# Designing a minibinder against a Maricaulis hemerythrin domain

A methionine sits on the helical face of this target, a flexible, greasy side chain with an asparagine, a glutamate and a histidine for close neighbours. The target is a hemerythrin domain-containing protein from Maricaulis sp., possibly just one domain of it, and the binder is a 94-residue minibinder. All structures and binding effects here, however plausible, are computed and not measured.

Target sequence: MPDIFERIRQDHDAARQLVDEIESTTERAGKKRDELFETFKIELWAHNRVEEATFYARLESKGEDEESLEAKNEHHMLNSLIEELDTMPKDNVEWSQKFHAFAELLSHHMEEEEEEFFDLGRQVFSSSETEILGKEFDSRKDAVKSAIAPVE

Starting binder: DEEEERYKLIKEDAEEIERLLKKGKNGKLSRKEISELIRLLFRMFARISISNDPGNDEFWSIFFRLLDELMGILSKEKKRDRDDDDDDRKRRRR

In silico complex, binder last:
């Protein structure tokens, strides 16, 4: 049964795989790129929202407000870039180049979480809290995705 | 004061980002330099975001310009590093 750290890593690995799939498309495959990007956008938004509601909310309750705010600000920056990418036509090389640069920033953010912020969580969370948060993350992620991205 | 110190730190981050971006436009950046650019960009963002000060508007304008330049360099530097490594290995077989 995954704790909150492993659960978040699972999402990060899924995000890395979606990034690889999107970067494998060419501008001639614009419809496929659109579909993959829509999935990625919803997945990342839901992930960040739930991460804030579980992991970072619990960090705040332990008095680690500054680190939680920093992570939320990074989510805001990444969300702004995603929205910009969403408004651009996707059947051209400019989009793919910008998405690649975004992916580098996303990779840095996820690595920072997995190294620095997880280490902070391990210092302040009990073992039972990490298991409870992992289950809460799962439940919230399913609910948020069902509310905003029904599968067709 | 604290606001003036924050502004000074934001400017220092912006200046170092600009220096590295200029180097990247004129040549190649090392992996360490690319990692430093990304770190500085996130730090600059965080420092601007600490407060909703009206003076931030100028820093946001600078930030988004630097972000756009970094994204352009990151896209090209990543491709070149990958291609160069592959070409080196294949040419050694001659």
């Amino acid at each position: 049964m995954p704790d909150i750290f492993e659960r978040i890593r699972q999402d990060h690995d899924a995000a890395r795989q979606l990034v690889d799939e999107i970067e494998s498309t060419t501008e001639r495959a614009g419809k496929k790129r659109d579909e993959l990007f829509e999935t990625f956008k919803i997945e990342l938004w839901a992930h960040n929202r739930v991460e804030e509601a579980t992991f970072y909310a619990r960090l705040e309750s332990k008095g680690e407000d500054e680190e939680s705010l920093e992570a939320k600000n990074e989510h805001h920056m990444l969300n702004s870039l995603i929205e910009e990418l969403d408004t651009m036509p996707k059947d051209n090389v400019e989009w793919s180049q910008k998405f690649h640069a975004f992916a580098e920033l996303l990779s840095h953010h996820m690595e920072e979480e997995e190294e620095e912020f997880f280490d902070l969580g391990r210092q302040v969370f009990s073992s039972s809290e990490t298991e409870i948060l992992g289950k809460e993350f799962d439940s919230r992620k399913d609910a948020v995705k069902s509310a905003i991205a029904p599968v067709e | 004061d604290e606001e003036e110190e924050r502004y000074k730190l934001i400017k220092e981050d912006a200046e170092e980002i600009e220096r590295l971006l200029k180097k990247g436009k004129n040549g190649k950046l090392s992996r360490k330099e690319i990692s430093e650019l990304i770190r500085l960009l996130f730090r600059m963002f965080a420092r601007i975001s600490i407060s909703n000060d009206p003076g931030n508007d100028e820093f946001w304008s600078i930030f988004f310009r630097l972000l756009d330049e970094l994204m352009g360099i990151l896209s090209k530097e990543k491709k070149r590093d990958r291609d160069d490594d592959d070409d080196d290995r294949k040419r050694r077989r001659r």

That methionine is the target's Met77, and the starting binder surrounds it with Phe42 and Phe45 from helix 2 and Phe63 from helix 3. Further along, the binder's Ile38, Met71 and Leu74 cover the stretch of target from Lys98 to His108. At the edge, binder Ser75 hydrogen-bonds to the backbone of target Gln97, and binder Lys78 forms a salt bridge with target Glu104.

Each trial makes one swap in the incumbent, meaning the best design so far, and is compared with it.

## Trial 1: Arg89Gly

As far as binding the target goes, Arg89Gly is predicted to be neutral. This position lies in the charged tail of binder helix 3, where neither arginine nor glycine keeps up any contact with the target. A salt bridge appears between binder Arg82 and target Glu23, with no evident benefit. The starting design remains the incumbent.

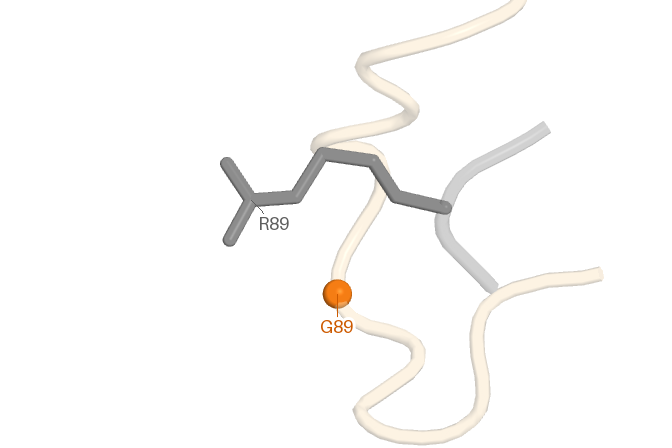
Arg89Gly with the old binder overlaid on the new pose, the old side chain in gray and the new in orange; target residues, blue in these close-ups, are too distant to be drawn. Each close-up shows one of several predicted models, with close polar atoms joined by dashes; a bond that most other predictions lack is treated as absent in the text.

## Trial 2: Leu67Trp

Leu67Trp is computed to be neutral for binding. The leucine, on binder helix 3, only grazes target Leu81 and Leu105. Tryptophan rests properly against both and reaches Ala101, while binder Phe45 picks up target Ser80. There seems to be room for a large ring, but the extra contact earns nothing, so Leu67 stays.

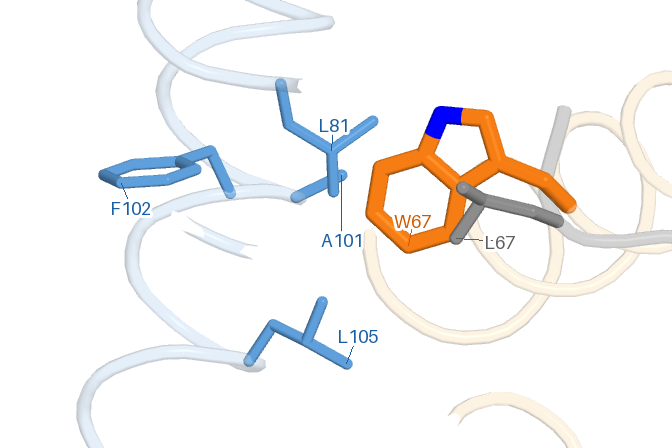
Leu67Trp with target Leu81, Ala101, Phe102 and Leu105.

## Trial 3: Asp83Glu

Carrying Asp83Glu, the binder is essentially unchanged in predicted binding relative to the incumbent. The swap lengthens an acidic side chain in the tail of helix 3, and neither version has a lasting contact with the target. Asp83 is retained.

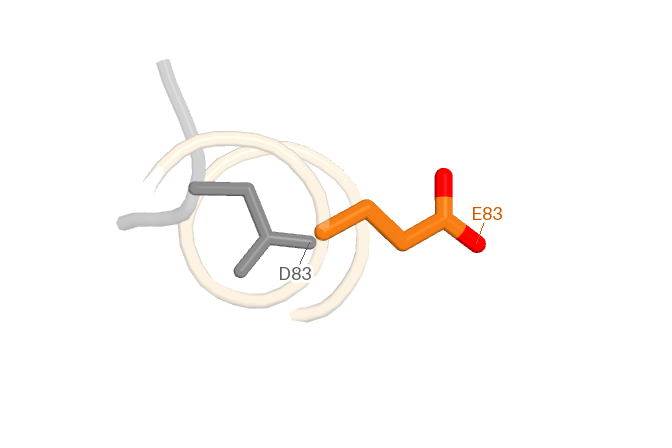
Asp83Glu with the old binder overlaid on the new pose and no target residue near enough to draw.

## Trial 4: Ser49Arg

The Ser49Arg variant's engagement with the target likely intensifies, according to the prediction. Serine at this spot on binder helix 2 hardly reaches target Asn73. Arginine hydrogen-bonds to Asn73 and lies against both it and His76.

This end of the site is polar, and a long side chain tipped with hydrogen-bond donors plausibly spans a gap that serine leaves open. The Arg49 design becomes the incumbent.

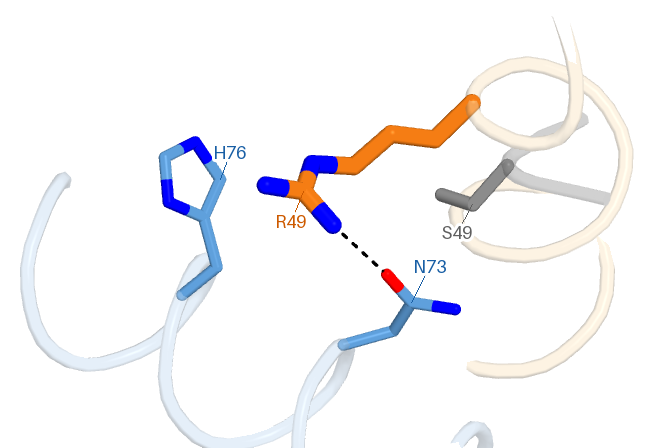
Ser49Arg with target Asn73 and His76.

## Trial 5: Met71Ile

For binding the target, Met71Ile is predicted to be detrimental. From binder helix 3, methionine contacts target Leu81, Lys98, Ala101 and Leu105. Isoleucine keeps Lys98 and Ala101 and adds Gln97, but loses both leucines. Elsewhere, binder Ser35 gives up its backbone hydrogen bond to target His108, and binder Phe45 comes away from Asn73.

Both side chains are hydrophobic, so shape is the likely issue. Isoleucine is shorter and branches next to the backbone, whereas methionine can thread toward the leucines. Met71 stays.

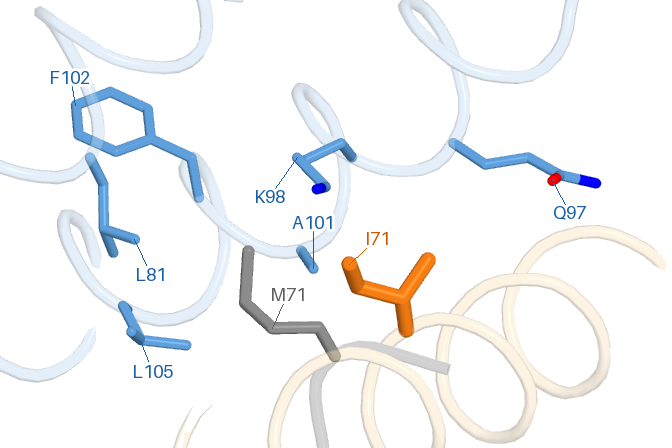
Met71Ile with target Leu81, Gln97, Lys98, Ala101, Phe102 and Leu105.

## Trial 6: Arg31Trp

Arg31Trp comes out neutral for modelled binding. The arginine, on binder helix 2, has no persistent partner on the target, and tryptophan merely brushes Glu104. The backbone hydrogen bond from binder Ser35 to target His108 disappears again, this time without a noticeable cost, which hints that it is dispensable. The incumbent keeps Arg31.

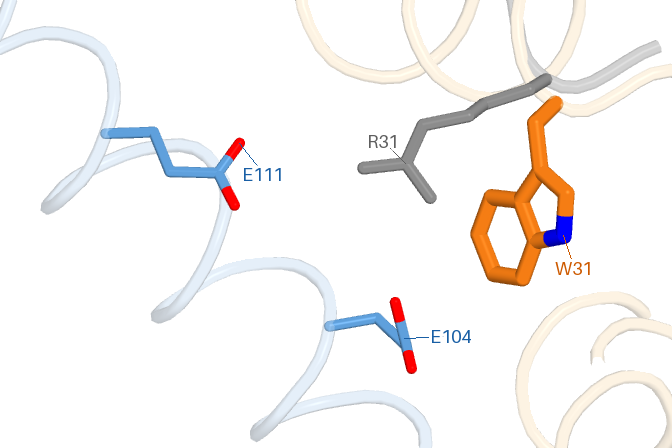
Arg31Trp with target Glu104 and Glu111.

## Trial 7: Met71Asp

With Met71Asp, the binder's predicted binding is impaired relative to the incumbent. The variant cannot be placed on the target with confidence, so there are no new contacts to interpret. Methionine's partners include target Leu81, Ala101 and Leu105, and a short, charged aspartate would presumably neither reach across that nonpolar patch nor tolerate burial in it. The swap is dropped.

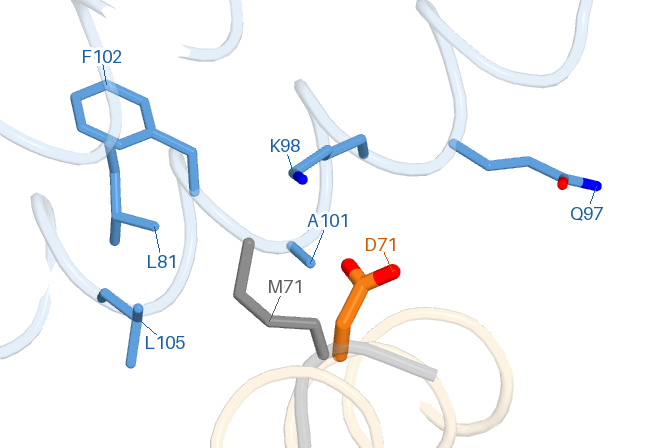
Met71Asp, with the variant overlaid on the earlier design's pose, beside target Leu81, Gln97, Lys98, Ala101, Phe102 and Leu105.

## Trial 8: Ser35Lys

The Ser35Lys variant's computed engagement with the target intensifies greatly. Serine, on binder helix 2, hydrogen-bonds to target His108, including through the backbone. Lysine gives up that bonding and only skims the histidine, so the contacts do not explain the gain.

One possibility is that a long, positive side chain suits the acidic surroundings, since target Glu104 and Glu111 flank His108. That is only an inference. The new incumbent carries Lys35 along with Arg49.

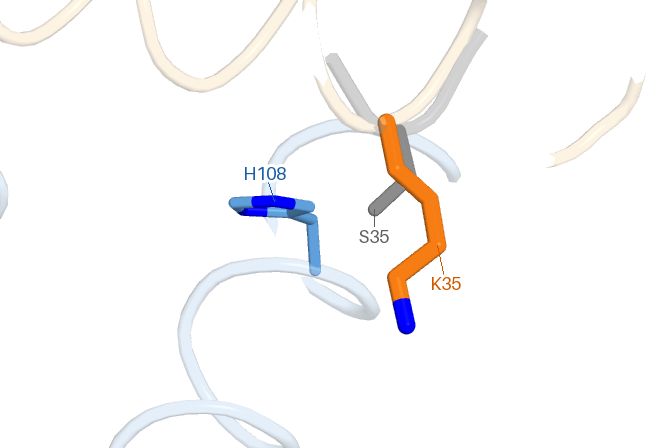
Ser35Lys with target His108.

## Trial 9: Leu70Phe

As far as predicted binding goes, Leu70Phe is strongly detrimental. On binder helix 3, leucine makes only glancing contact with target Leu105, and phenylalanine sits more fully against it. Binder Arg49 also gains a hydrogen bond to target His76. However, binder Met71 loses target Leu81, and binder Leu74 loses Leu105.

The ring may be crowding out neighbours that already fit well. A contact gained at the swapped position has to be weighed against what happens around it. Leu70 stays.

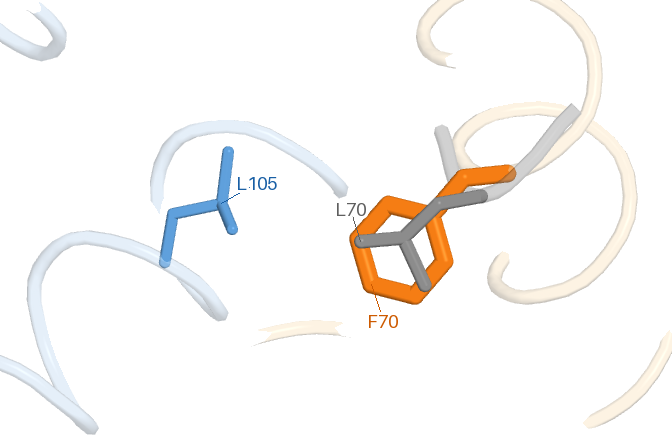
Leu70Phe with target Leu105.

## Trial 10: Met71Ile

Met71Ile, now made in the Lys35 background, is predicted to be highly unfavorable for binding. As before, isoleucine trades target Leu81 and Leu105 for Gln97. Binder Phe45 again loses Asn73, and this time binder Leu74 also loses Leu105, although Phe42 gains it.

Seeing the same local loss in two backgrounds strengthens the inference that methionine's reach matters. The incumbent holds.

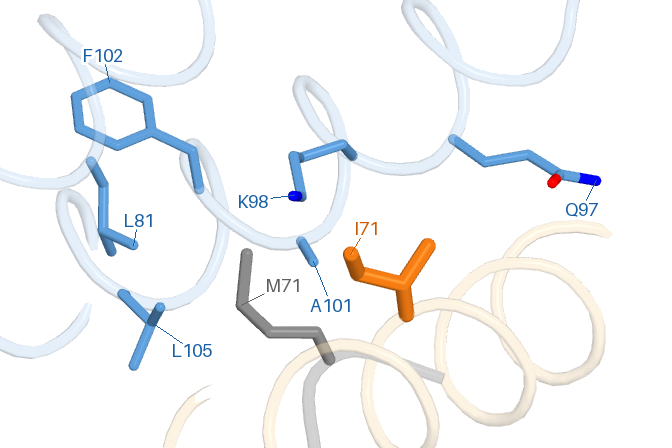
Met71Ile in the Lys35 background, with target Leu81, Gln97, Lys98, Ala101, Phe102 and Leu105.

## Trial 11: Ser75Tyr

Carrying Ser75Tyr, the binder is severely impaired in modelled binding compared with the incumbent. Serine and tyrosine both lie against target Gln97, so the larger side chain finds no new partner from its place on helix 3. Binder Lys35 gains a salt bridge to target Glu111, and binder Phe42 reaches Leu78, but Met71 loses target Leu81 and Leu74 loses Leu105.

These are the same losses seen with Leu70Phe, suggesting that added bulk here unseats helix 3 from the target's leucines. Ser75 is kept.

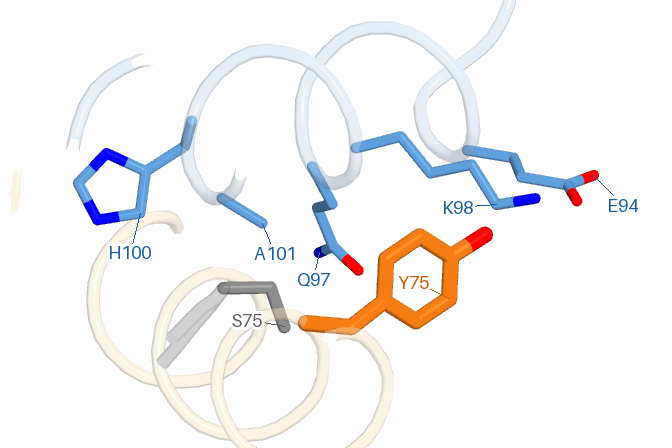
Ser75Tyr with target Glu94, Gln97, Lys98, His100 and Ala101.

## Trial 12: Ile38Tyr

The Ile38Tyr variant's engagement with the target is expected to fade sharply. Tyrosine on binder helix 2 meets the same target residues as isoleucine, Leu105 and His108, but the binder settles into a different position. Its Phe45, Phe64 and Met71 pick up target Ser80, Leu81 and Glu104, respectively. Meanwhile Phe45 leaves Asn73, Arg49 loses its hydrogen bond to Asn73, and Met71 leaves Leu81.

The ring is probably too large for this spot, and accommodating it seems to disturb even the far end of the interface. Ile38 remains.

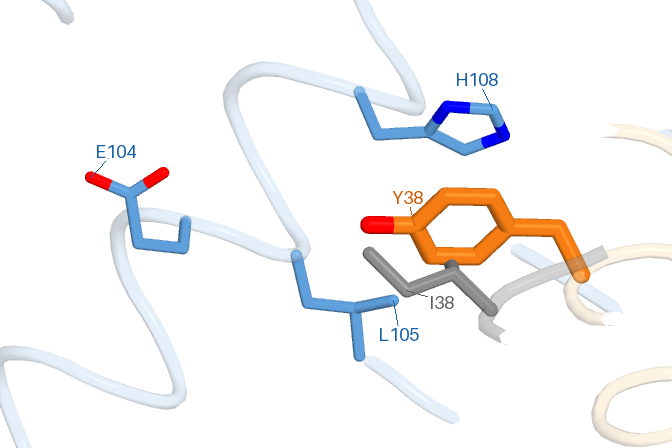
Ile38Tyr with target Glu104, Leu105 and His108.

## Trial 13: Lys35Thr

In terms of binding the target, Lys35Thr is computed to be very detrimental. Both residues make only faint contact with target His108, so the contacts again offer no explanation. Threonine, like the original serine, is short and uncharged, and both fare much worse than lysine. That fits a preference for length or positive charge, without telling the two apart. Lys35 stays.

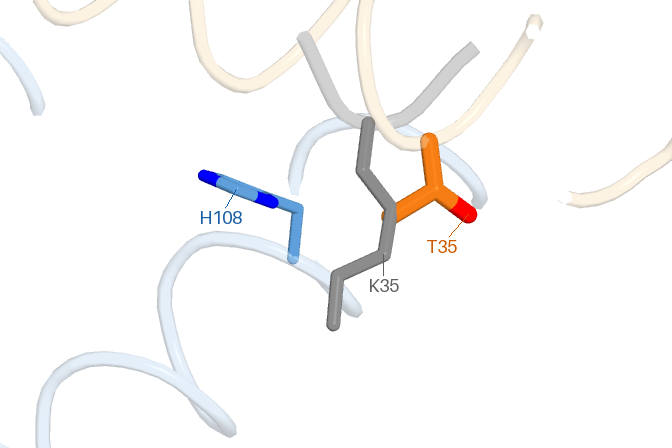
Lys35Thr with target His108.

## Trial 14: Phe45Tyr

Phe45Tyr is predicted to be favorable for binding. The phenylalanine on binder helix 2 rests against target Asn73, His76 and Met77. Tyrosine preserves all of this and adds a hydrogen bond to His76.

The position straddles nonpolar and polar surface, so it plausibly benefits from a ring that covers the methionine while offering a hydroxyl to the histidine. Tyr45 joins Lys35 and Arg49 in the incumbent.

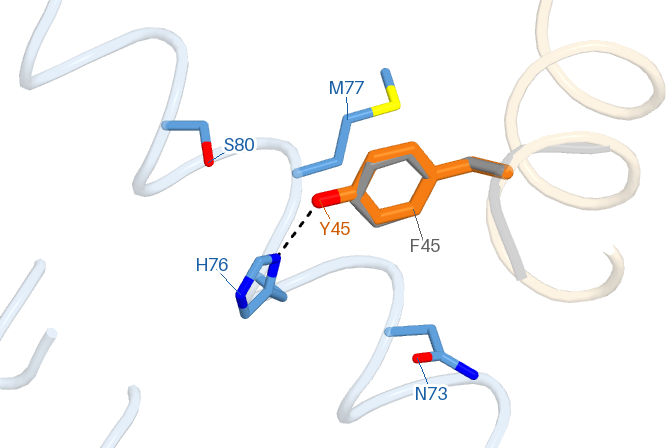
Phe45Tyr with target Asn73, His76, Met77 and Ser80.

## Trial 15: Asp88Pro

With Asp88Pro, the binder's computed binding is about level with the incumbent's. Neither residue engages the target in any sustained way. Proline usually disrupts a helix, but this far down the tail of helix 3, any disturbance apparently spares the interface. The swap is not adopted.

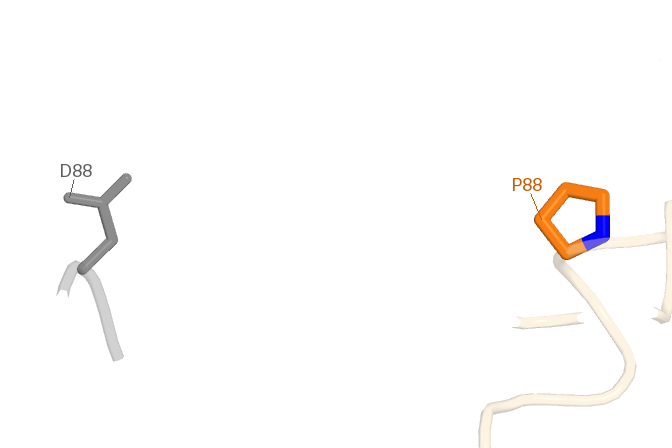
Asp88Pro with the old binder overlaid on the new pose and no target residue within drawing range.

## Trial 16: Lys78Leu

The Lys78Leu variant's predicted engagement with the target likely fades. In the incumbent, this helix 3 lysine only lightly touches target His100 and Glu104, without the salt bridge of the starting model. Leucine keeps a slight contact with His100 and loses Glu104.

Even a loosely placed positive charge may help beside a glutamate, and leucine finds little nonpolar contact to compensate. Lys78 is retained.

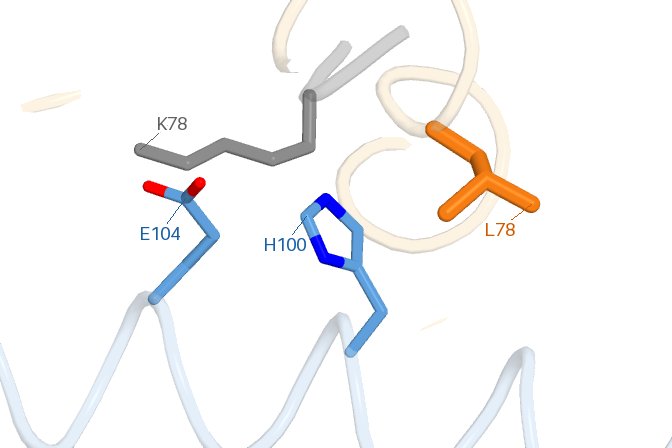
Lys78Leu with target His100 and Glu104.

## Trial 17: Leu74Met

Where predicted binding is concerned, Leu74Met is highly detrimental. From binder helix 3, both side chains contact target Ala101, Glu104 and Leu105, yet the binder moves on the target. The unchanged partners do not account for the loss, though leucine's compact, branched shape may seat the helix better than a flexible methionine does. Leu74 stays.

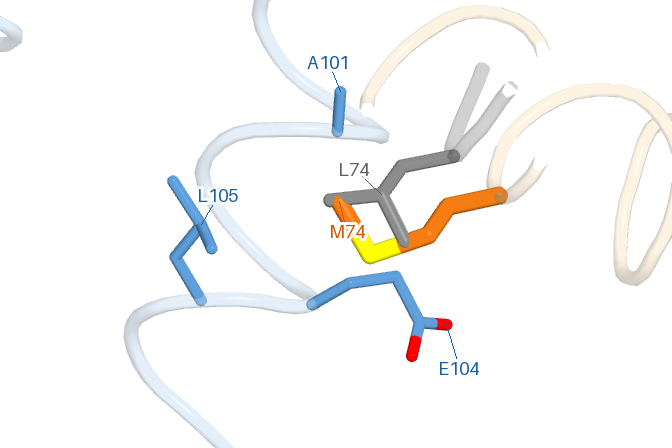
Leu74Met with target Ala101, Glu104 and Leu105.

## What this target wants from a binder

The best design overall comes from trial 14 and carries Ser35Lys, Phe45Tyr and Ser49Arg. It is predicted to bind far better than the starting design, and its interface is modelled with confidence.

Final binder: DEEEERYKLIKEDAEEIERLLKKGKNGKLSRKEIKELIRLLFRMYARIRISNDPGNDEFWSIFFRLLDELMGILSKEKKRDRDDDDDDRKRRRR

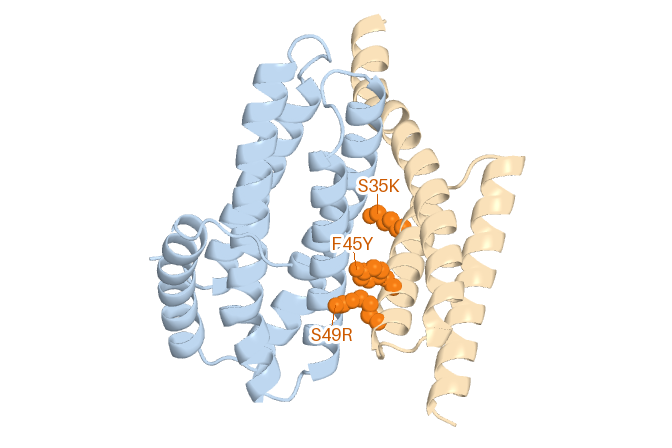
The whole final complex, with the target in pale blue, the binder in pale orange and the side chains that differ from the start as orange spheres.

The predictions favor a closely fitted hydrophobic centre. Binder Phe42, Tyr45 and Phe63 surround target Met77, although positions 42 and 63 are untested. Around target Leu105, the preference is for compact Ile38, Leu70 and Leu74, together with a long, unbranched Met71 that also reaches target Leu81. Beside target Gln97, small Ser75 is preferred to tyrosine.

At the edges, the predictions favor polar side chains with reach. Binder Arg49 hydrogen-bonds to target Asn73, and Tyr45 to His76. Lysine is preferred at binder positions 35 and 78, perhaps because of the target's nearby glutamates. Lys35 brings the largest predicted gain, though its contacts do not show why.

The swaps to avoid are aromatic rings at binder positions 38, 70 and 75, isoleucine or aspartate at 71, methionine at 74, short uncharged residues at 35 and leucine at 78. Tryptophan at 31 or 67 and the swaps in the tail make little computed difference. Extra contact alone is a poor guide here, and the predictions favor additions that leave the existing hydrophobic fit intact.